The site on this Pseudomonas YebG family protein mixes exposed hydrophobic side chains, charges of both signs and open backbone, spread across loops and helices. An antibody Fv must cover the nonpolar surface while offering partners to the polar groups that it shields from water. All structures and binding outcomes described here come from computation, not experiment.

Target sequence: MAVEVLYRSTRDLETIFLDRKLADAHDQMLELAEVVGQVLEKNIPGLNENQAEEIGIFLARHRSIFAAAFKSNVEALAELK

Starting Fv: VH: QVQLKQSDAELVKPGASVKISCKASGYIDDNTLNHWVKQKPEQGLDWIGYIVMAIGLIKYNEKFKDKVTLTADKSSSTASMHLNSLTSEDSAVYFCKRVDYYLTYWGQGTTLTVSS VL: DILMTQSHKFMSTSVGDRVSITCKASQDVKSHLAWYQQKPGRSPKVLIYSASRRATGVPDRFTGSGSGTDFTLTISNVQSEDLTDYFCQQSQSDHRTFGVGTKLELK

The two are predicted to dock like this:
């Protein structure tokens, strides 16, 4: 029997991972979602707090797809349809 | 939008066993805790335990450890709770619950009635 | 186990009033506290998560405050549909625990 190591995001006590990289990625995603949501709420008239949060989470969950699209590969967004 | 759909109400006799299921309709991260909660009238809510589908990790409230077995099927996004050796004290509404990125989902509840 | 205490099982109020429901934890739960509303025969509905963050679709009249051990759910301009049960829940420990609830009733 071996020792199991469990990883949990410091920002989210509702998830547990066996892989540290997955836990770190989850934590980074949550941080990005928060910051994106704050920026959108501040700069987009008519966008309420909840909408900004939902957009932030959606963008952050799919950040690699959006990064590819922002750089040059707009077709990457087709995966989200 | 994501919903947690629980199996139908059960009317069973003392000594029997029952399985209550909870299926997610839509995407929820498999690394989230799948909680089970018991609610009796006038007694509030009692946490039973959780299972993490992605890794098979199970944590029980010690109070329920000998009563309950938690299982999960990742391919169908279904968590299940098995209750054994039923008595009238097990009559309650049972809920599944998950929290994914601040979004809280409760199942609709499954009423279990243990009656002779 | 972290004991969650709601000091009032029942509270009387009137439509239009401001009411505050309290919840006290026996140990520090930081901001890992949620508030739920539950109508008879229904599943709980989250109002507040992370002590003070309003869940999607929850009216502005619901606000959460506090951290550590002392938490408050405040309902301003109470509406008739708000006359139901409210309870807190901590998620600091794996063993989740709930307050027994506070029922808001018409005065």
């Amino acid at each position: 029997m071996a020792v199991e190591v469990l990883y949990r995001s410091t920002r989210d006590l509702e998830t547990i991972f066996l892989d540290r990289k997955l836990a770190d990625a989850h934590d980074q995603m949550l941080e990005l979602a928060e910051v994106v949501g704050q920026v959108l709420e501040k700069n987009i008239p008519g966008l309420n707090e909840n909408q900004a949060e939902e957009i932030g989470i959606f963008l952050a969950r799919h950040r690699s797809i959006f990064a590819a699209a922002f750089k040059s590969n707009v077709e990457a967004l087709a995966e989200l349809k | 939008q994501v919903q947690l759909k629980q199996s139908d109400a059960e009317l069973v006799k003392p000594g029997a066993s029952v399985k209550i299921s909870c299926k997610a309709s839509g995407y929820i991260d498999d690394n989230t805790l799948n909680h089970w909660v018991k609610q009796k009238p006038e007694q509030g809510l009692d946490w039973i335990g959780y299972i993490v589908m992605a890794i098979g990790l199970i944590k029980y409230n010690e109070k329920f450890k000998d009563k309950v077995t938690l299982t999960a099927d990742k391919s169908s996004s279904t968590a299940s709770m098995h209750l054994n050796s039923l008595t009238s004290e097990d009559s309650a509404v049972y809920f599944c619950k998950r929290v994914d990125y601040y979004l809280t989902y409760w199942g609709q509840g499954t009423t279990l009635t243990v009656s002779s | 186990d972290i004991l969650m205490t709601q000091s009032h099982k029942f509270m009387s109020t009137s439509v239009g009033d401001r009411v505050s429901i309290t919840c006290k934890a026996s140990q520090d739960v930081k901001s890992h506290l949620a508030w739920y509303q539950q109508k008879p025969g229904r599943s709980p509905k989250v109002l507040i998560y992370s002590a003070s963050r309003r869940a999607t679709g929850v009216p502005d009249r619901f606000t959460g405050s506090g951290s550590g051990t002392d938490f408050t759910l405040t309902i301003s301009n109470v509406q008739s549909e708000d006359l139901t049960d409210y309870f807190c829940q901590q998620s600091q420990s794996d063993h989740r625990t709930f307050g027994v609830g506070t029922k808001l009733e018409l005065k």

Numbering is sequential along each chain and follows no antibody convention. In the starting model, heavy-chain N31 and L33 pair through their backbones with target I16 and E14. Target E14 also engages heavy-chain H35 and light-chain R96, while heavy-chain Y101 lies against the helices. Light-chain R53 and D94 form salt bridges with target E53 and R8, respectively. Each variant is built from and compared with the reference, the best design so far, initially this Fv.

## Variant 1

Per the model, heavy-chain Y102R with light-chain Y49H probably leaves recognition of the target intact. Heavy-chain Y102 only grazes target L30, E53 and I57, whereas arginine forms a salt bridge with E53. The light-chain histidine, however, gives up the tyrosine's hydrogen bond to that glutamate, and heavy-chain Y101 loses contact with target H26. Gain and losses may cancel. The reference is unchanged.

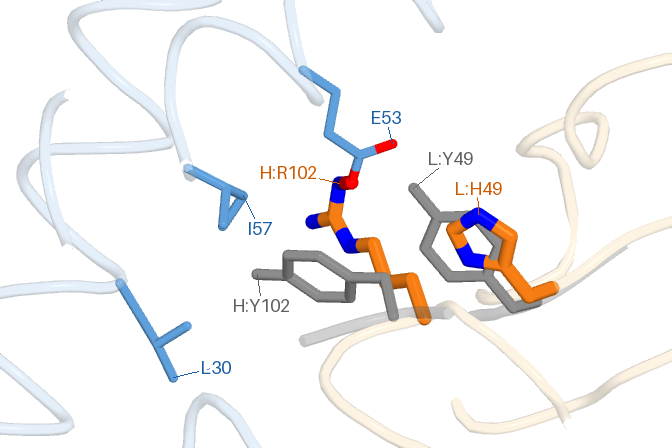
Heavy-chain Y102R and light-chain Y49H near target L30, E53 and I57, with old side chains gray, new ones orange and target residues blue. Each close-up shows one of several predicted models, with close polar atoms joined by dashes; some don't hold up in repeat predictions, and the text doesn't count them.

## Variant 2

The predicted effect of heavy-chain Y101F with light-chain Q92T on binding is neutral. Phenylalanine stays against target M29, I57 and R61 and exchanges H26 for L30 and A33, suggesting that the hydroxyl is dispensable on this largely nonpolar patch. Light-chain position 92 remains at the fringe of target L13. Neither substitution is kept.

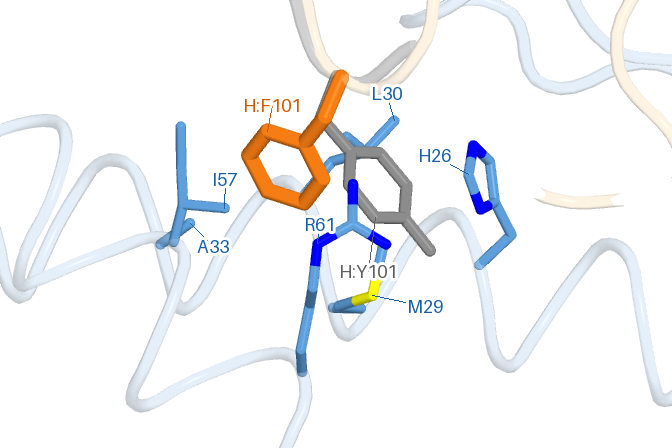
Heavy-chain Y101F among target H26, M29, L30, A33, I57 and R61.

## Variant 3

Heavy-chain N31L with light-chain T56N appears severely detrimental to predicted binding. In the reference, heavy-chain N31 pairs with the backbone of target I16 and rests against F17, while light-chain T56 hydrogen-bonds to target E54. The variant cannot be placed reliably on the target, so the loss cannot be traced to particular contacts or to either substitution. Both are discarded.

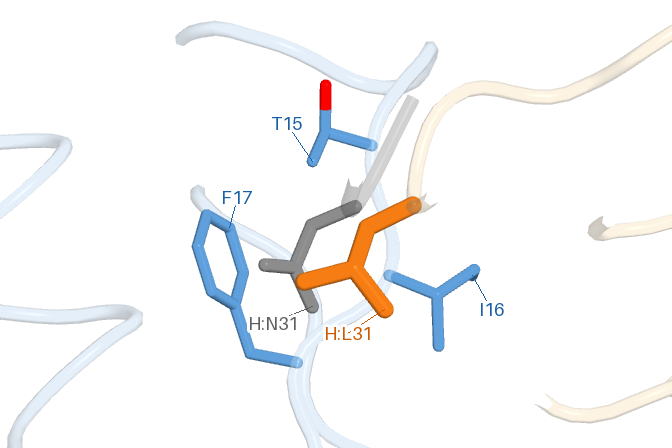
Heavy-chain N31L with target T15, I16 and F17.

## Variant 4

With heavy-chain L57Y/D100Q, the binder is predicted to hold the target more firmly. Tyrosine covers target L6 and I16 as leucine does, and neither residue at heavy-chain position 100 makes a persistent contact. Elsewhere, heavy-chain Y50 gains a hydrogen bond to target R8, heavy-chain V52 meets target I16 and light-chain T56 meets target N50, although heavy-chain T32 draws back from target T15. The larger ring may settle its neighbours, but removing the aspartate's charge could also contribute. This variant becomes the reference.

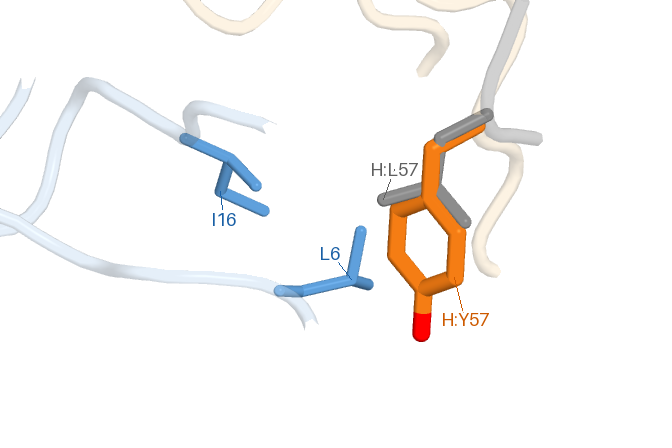
Heavy-chain L57Y beside target L6 and I16.

## Variant 5

The computed effect of heavy-chain L33K/Y57K on binding, judged against the reference, is a reduction. Heavy-chain K33 preserves the leucine's contacts and adds a hydrogen bond to the target L13 backbone, but heavy-chain K57 loses target I16. Target R8 also loses its bonds to heavy-chain Y50 and light-chain D94. Added positive charge plausibly fits poorly on a hydrophobic patch beside an arginine. The reference stands.

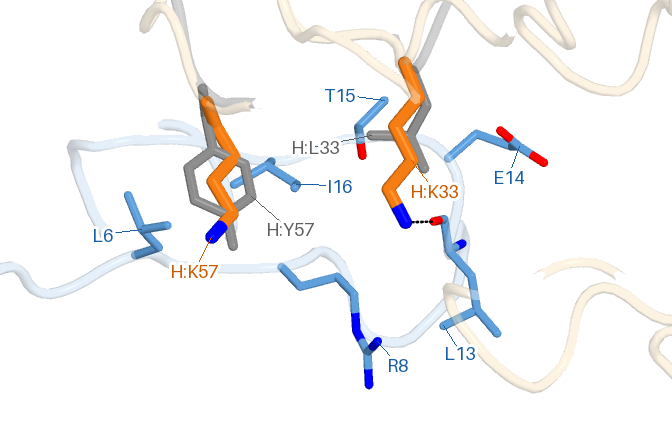
Heavy-chain L33K/Y57K near target L6, R8, L13, E14 and I16.

## Variant 6

According to the model, heavy-chain V99I/Y102F probably leaves recognition much as it is. Isoleucine contacts target E14 just as valine does, and phenylalanine retains the tyrosine's contact with target L30 while adding D12. These conservative substitutions change little of the local chemistry, and neither is carried forward.

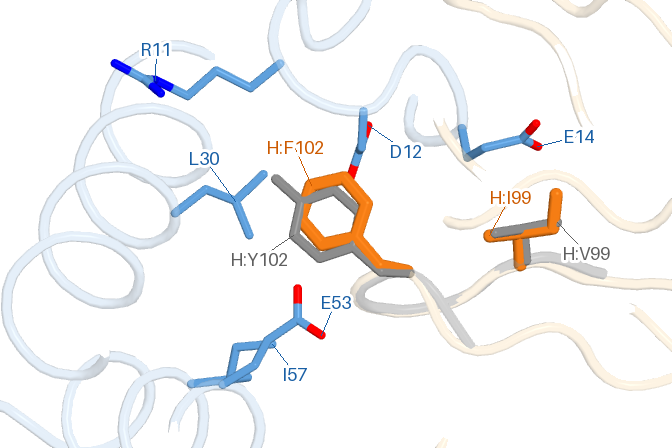
Heavy-chain V99I/Y102F near target D12, E14 and L30.

## Variant 7

The effect of heavy-chain T32A/H35Y on modelled binding is detrimental. Heavy-chain position 32 remains marginal to target E14 and T15. The tyrosine hydrogen-bonds to target E14, as histidine does, and also lies against it, while the distant light-chain R54 loses a backbone hydrogen bond to target N50. The bulkier ring may shift the Fv, but the local contacts do not explain the decline. The pair is dropped.

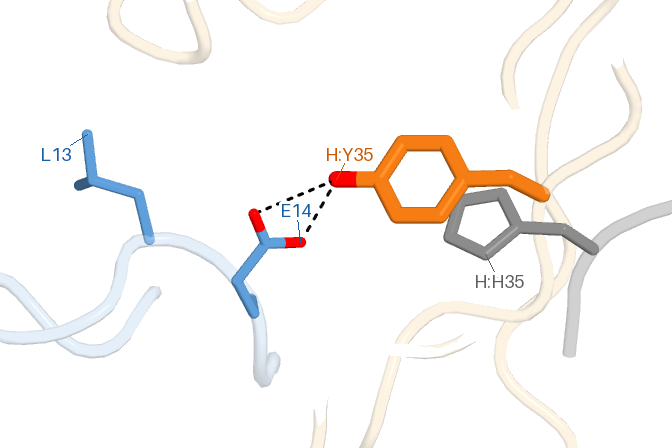
Heavy-chain H35Y beside target L13 and E14.

## Variant 8

Heavy-chain Y27R with light-chain A55P appears inconsequential for predicted binding. The tyrosine rests against target R61, whereas the like-charged arginine only skims R61 and F58. Proline, like alanine, scarcely reaches target N50. A new hydrogen bond between light-chain T56 and target E54 may offset the lost packing. The reference is retained.

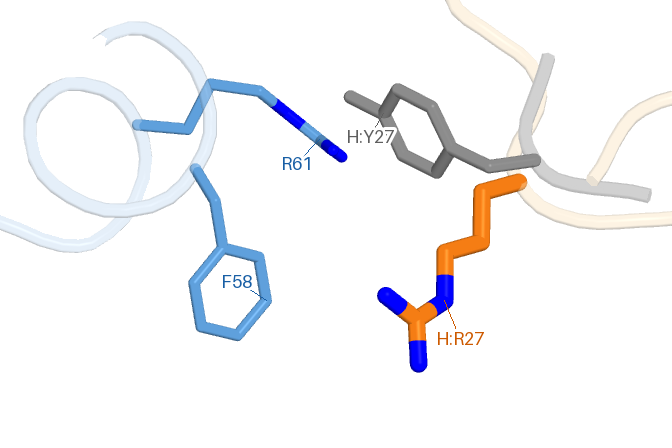
Heavy-chain Y27R near target F58 and R61.

## Variant 9

With heavy-chain D29Y/N31H, the binder is expected to grip the target more firmly. The aspartate only brushes target H26, but tyrosine lies across T15, F17 and H26. Histidine preserves the asparagine's backbone pairing with target I16 and its contact with F17, and heavy-chain Y102 gains contact with target I57. The new aromatic coverage is the likelier cause, although neither substitution is tested alone. Both enter the reference.

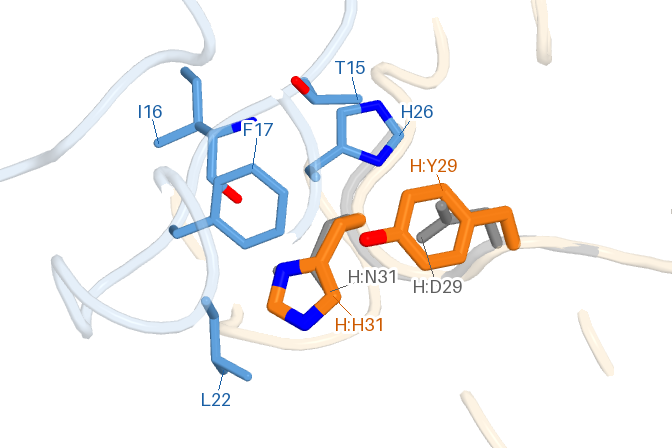
Heavy-chain D29Y/N31H among target T15, I16, F17, L22 and H26.

## Variant 10

Judged against the reference, the computed effect of heavy-chain Y101P with light-chain R96G is neutral. Proline trades the tyrosine's contacts with target H26, M29, I57 and R61 for L30. Glycine forfeits the arginine's salt bridge to target E14 and hydrogen bond to the L13 backbone, and heavy-chain Y29 leaves target T15 and F17. The contacts do not explain why such losses are tolerated. The variant is not adopted.

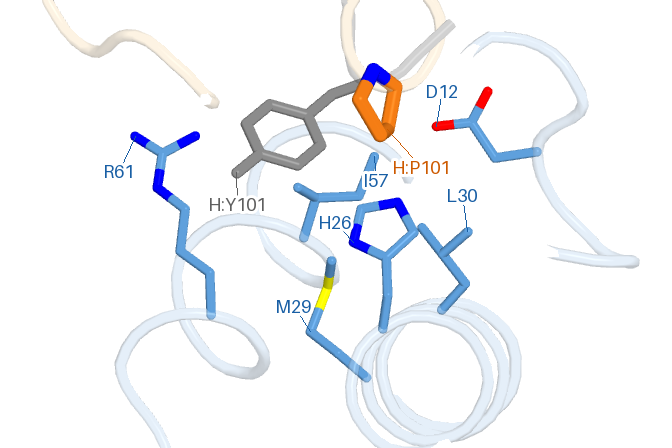
Heavy-chain Y101P near target H26, M29, L30, I57 and R61.

## Variant 11

Per the model, heavy-chain Y57F with light-chain T56H probably preserves recognition of the target. Phenylalanine still covers target L6 and I16, and histidine takes over the threonine's contact with target N50. The ring at heavy-chain position 57 thus seems sufficient without its hydroxyl. The reference does not change.

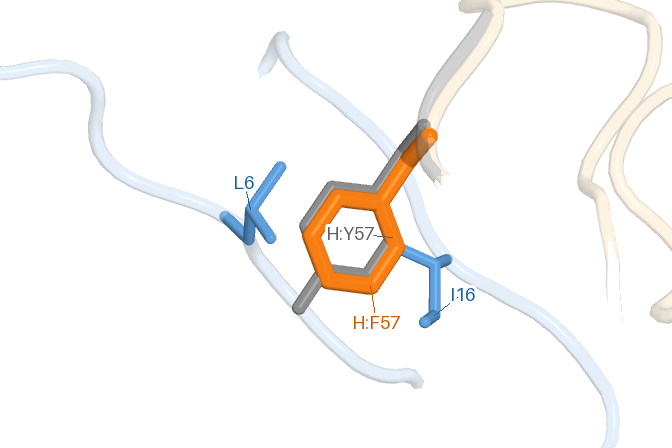
Heavy-chain Y57F beside target L6 and I16.

## Variant 12

The predicted effect of heavy-chain L103R with light-chain A55G on binding is favorable. Leucine hardly reaches target E54, whereas arginine forms salt bridges with E53 and E54 and hydrogen-bonds to the N50 backbone. A long cationic side chain complements this acidic helix face. Light-chain position 55 stays peripheral to target N50, with which light-chain T56 loses contact. Glycine may make room for the arginine, but its contribution is not isolated. The pair is carried forward.

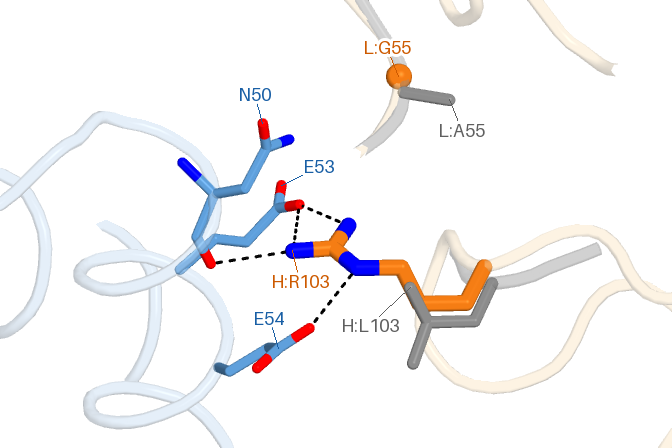
Heavy-chain L103R and light-chain A55G near target N50, E53 and E54.

## Variant 13

Heavy-chain Y102T with light-chain D94N appears detrimental to binding in the model. Heavy-chain Y102 now hydrogen-bonds to the target R11 backbone and lies against L30, E53 and I57. The shorter threonine reaches only E53, albeit with a hydrogen bond. The neutral asparagine also loses the aspartate's salt bridge to target R8. Either loss could account for the decline, and neither substitution is kept.

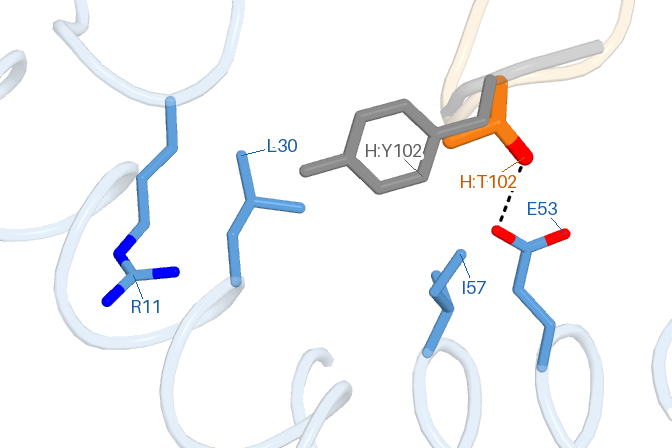
Heavy-chain Y102T among target R11, L30, E53 and I57.

## Variant 14

With heavy-chain Y29F and light-chain G55F, the binder is predicted to hold the target less firmly. Heavy-chain F29 keeps the contacts with target T15, F17 and H26, and light-chain F55 remains at the edge of target N50, so the contacts offer no explanation. The missing hydroxyl or the bulk replacing glycine might be responsible. The reference stands.

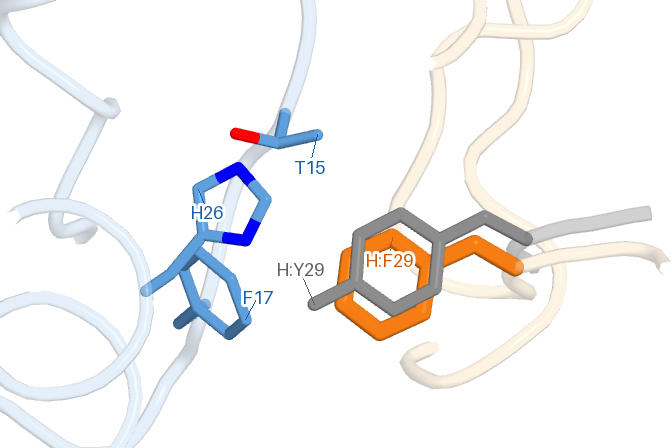
Heavy-chain Y29F beside target T15, F17 and H26.

## Variant 15

Relative to the reference, the modelled effect of heavy-chain H31F/Y102I is a reduction in binding. Phenylalanine keeps the backbone pairing with target I16 and the contact with F17, and adds L22. Isoleucine retains target E53 and I57 but loses L30 and the hydrogen bond to the R11 backbone, making it the more plausible liability. Both substitutions are set aside.

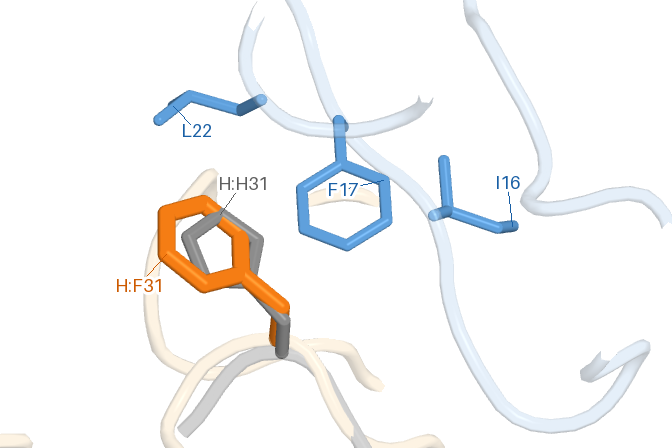
Heavy-chain H31F near target I16, F17 and L22.

## Variant 16

The model indicates that heavy-chain Y102V with light-chain Q92V probably impairs recognition. Of the tyrosine's partners, valine retains only target E53, and neighbouring heavy-chain R103 loses its salt bridge to target E54. Light-chain position 92 still only grazes target L13. The pattern suggests that the tyrosine both spans loop and helix and helps position the arginine. The reference is retained.

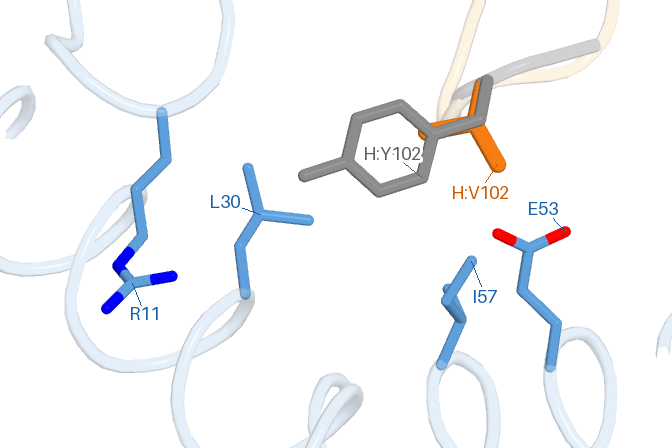
Heavy-chain Y102V among target R11, L30, E53 and I57.

## Variant 17

The computed effect of heavy-chain Y27Q/Y101H on binding is unfavorable. Glutamine loses the tyrosine's hydrogen bond and packing with target R61, while histidine keeps target I57 and R61 but releases H26 and M29. Heavy-chain Y102 also disengages from target R11, E53 and I57. Because both positions tolerate other substitutions in earlier references, this indirect disturbance may matter most. The pair is discarded.

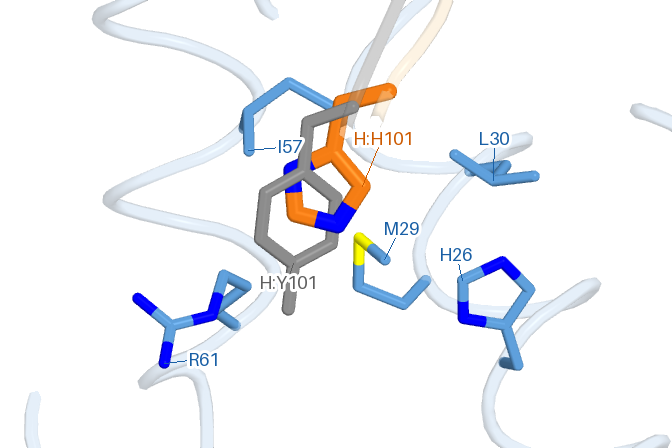
Heavy-chain Y101H near target H26, M29, L30, I57 and R61.

## Final design and site preferences

The best design is variant 12, which carries heavy-chain D29Y/N31H/L57Y/D100Q/L103R and light-chain A55G. It is predicted to bind far better than the starting Fv, and its interface is modelled with confidence.

Final Fv: VH: QVQLKQSDAELVKPGASVKISCKASGYIYDHTLNHWVKQKPEQGLDWIGYIVMAIGYIKYNEKFKDKVTLTADKSSSTASMHLNSLTSEDSAVYFCKRVQYYRTYWGQGTTLTVSS VL: DILMTQSHKFMSTSVGDRVSITCKASQDVKSHLAWYQQKPGRSPKVLIYSASRRGTGVPDRFTGSGSGTDFTLTISNVQSEDLTDYFCQQSQSDHRTFGVGTKLELK

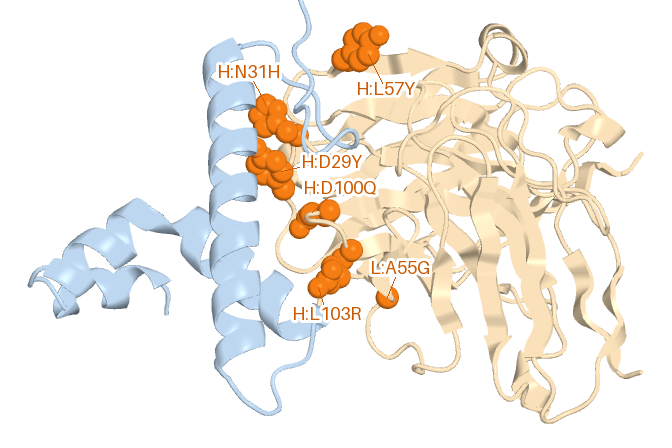
The final complex, with the target pale blue, the binder pale orange and side chains that differ from the start as orange spheres.

Along the target loop, the predictions favor backbone pairing from heavy-chain positions 31 and 33 to target I16 and E14, surrounded by nonpolar cover. The preferred side chains are tyrosine at heavy-chain position 29, over target T15, F17 and H26, and tyrosine or phenylalanine at heavy-chain position 57, over target L6 and I16. Heavy-chain H35 supplies a compact hydrogen-bond partner for target E14, while heavy-chain Y50 and light-chain D94 satisfy target R8.

On the helices, the predictions favor positive charge from heavy-chain R103 and light-chain R53 opposite the target's acidic E49, E53 and E54. In that setting, heavy-chain position 102 favors a tyrosine reaching from target L30 and I57 to the R11 backbone. Heavy-chain Y27 and Y101 cover target R61 but appear more replaceable than their contacts imply.

Changes to avoid include lysines at heavy-chain positions 33 and 57, short branched residues at heavy-chain position 102 and, more tentatively, bulky rings at heavy-chain position 35 or light-chain position 55. Heavy-chain Y27Q/Y101H is also disfavored, and heavy-chain N31L with light-chain T56N gives the largest predicted loss. Because all substitutions occur in pairs, each single-position preference remains an inference.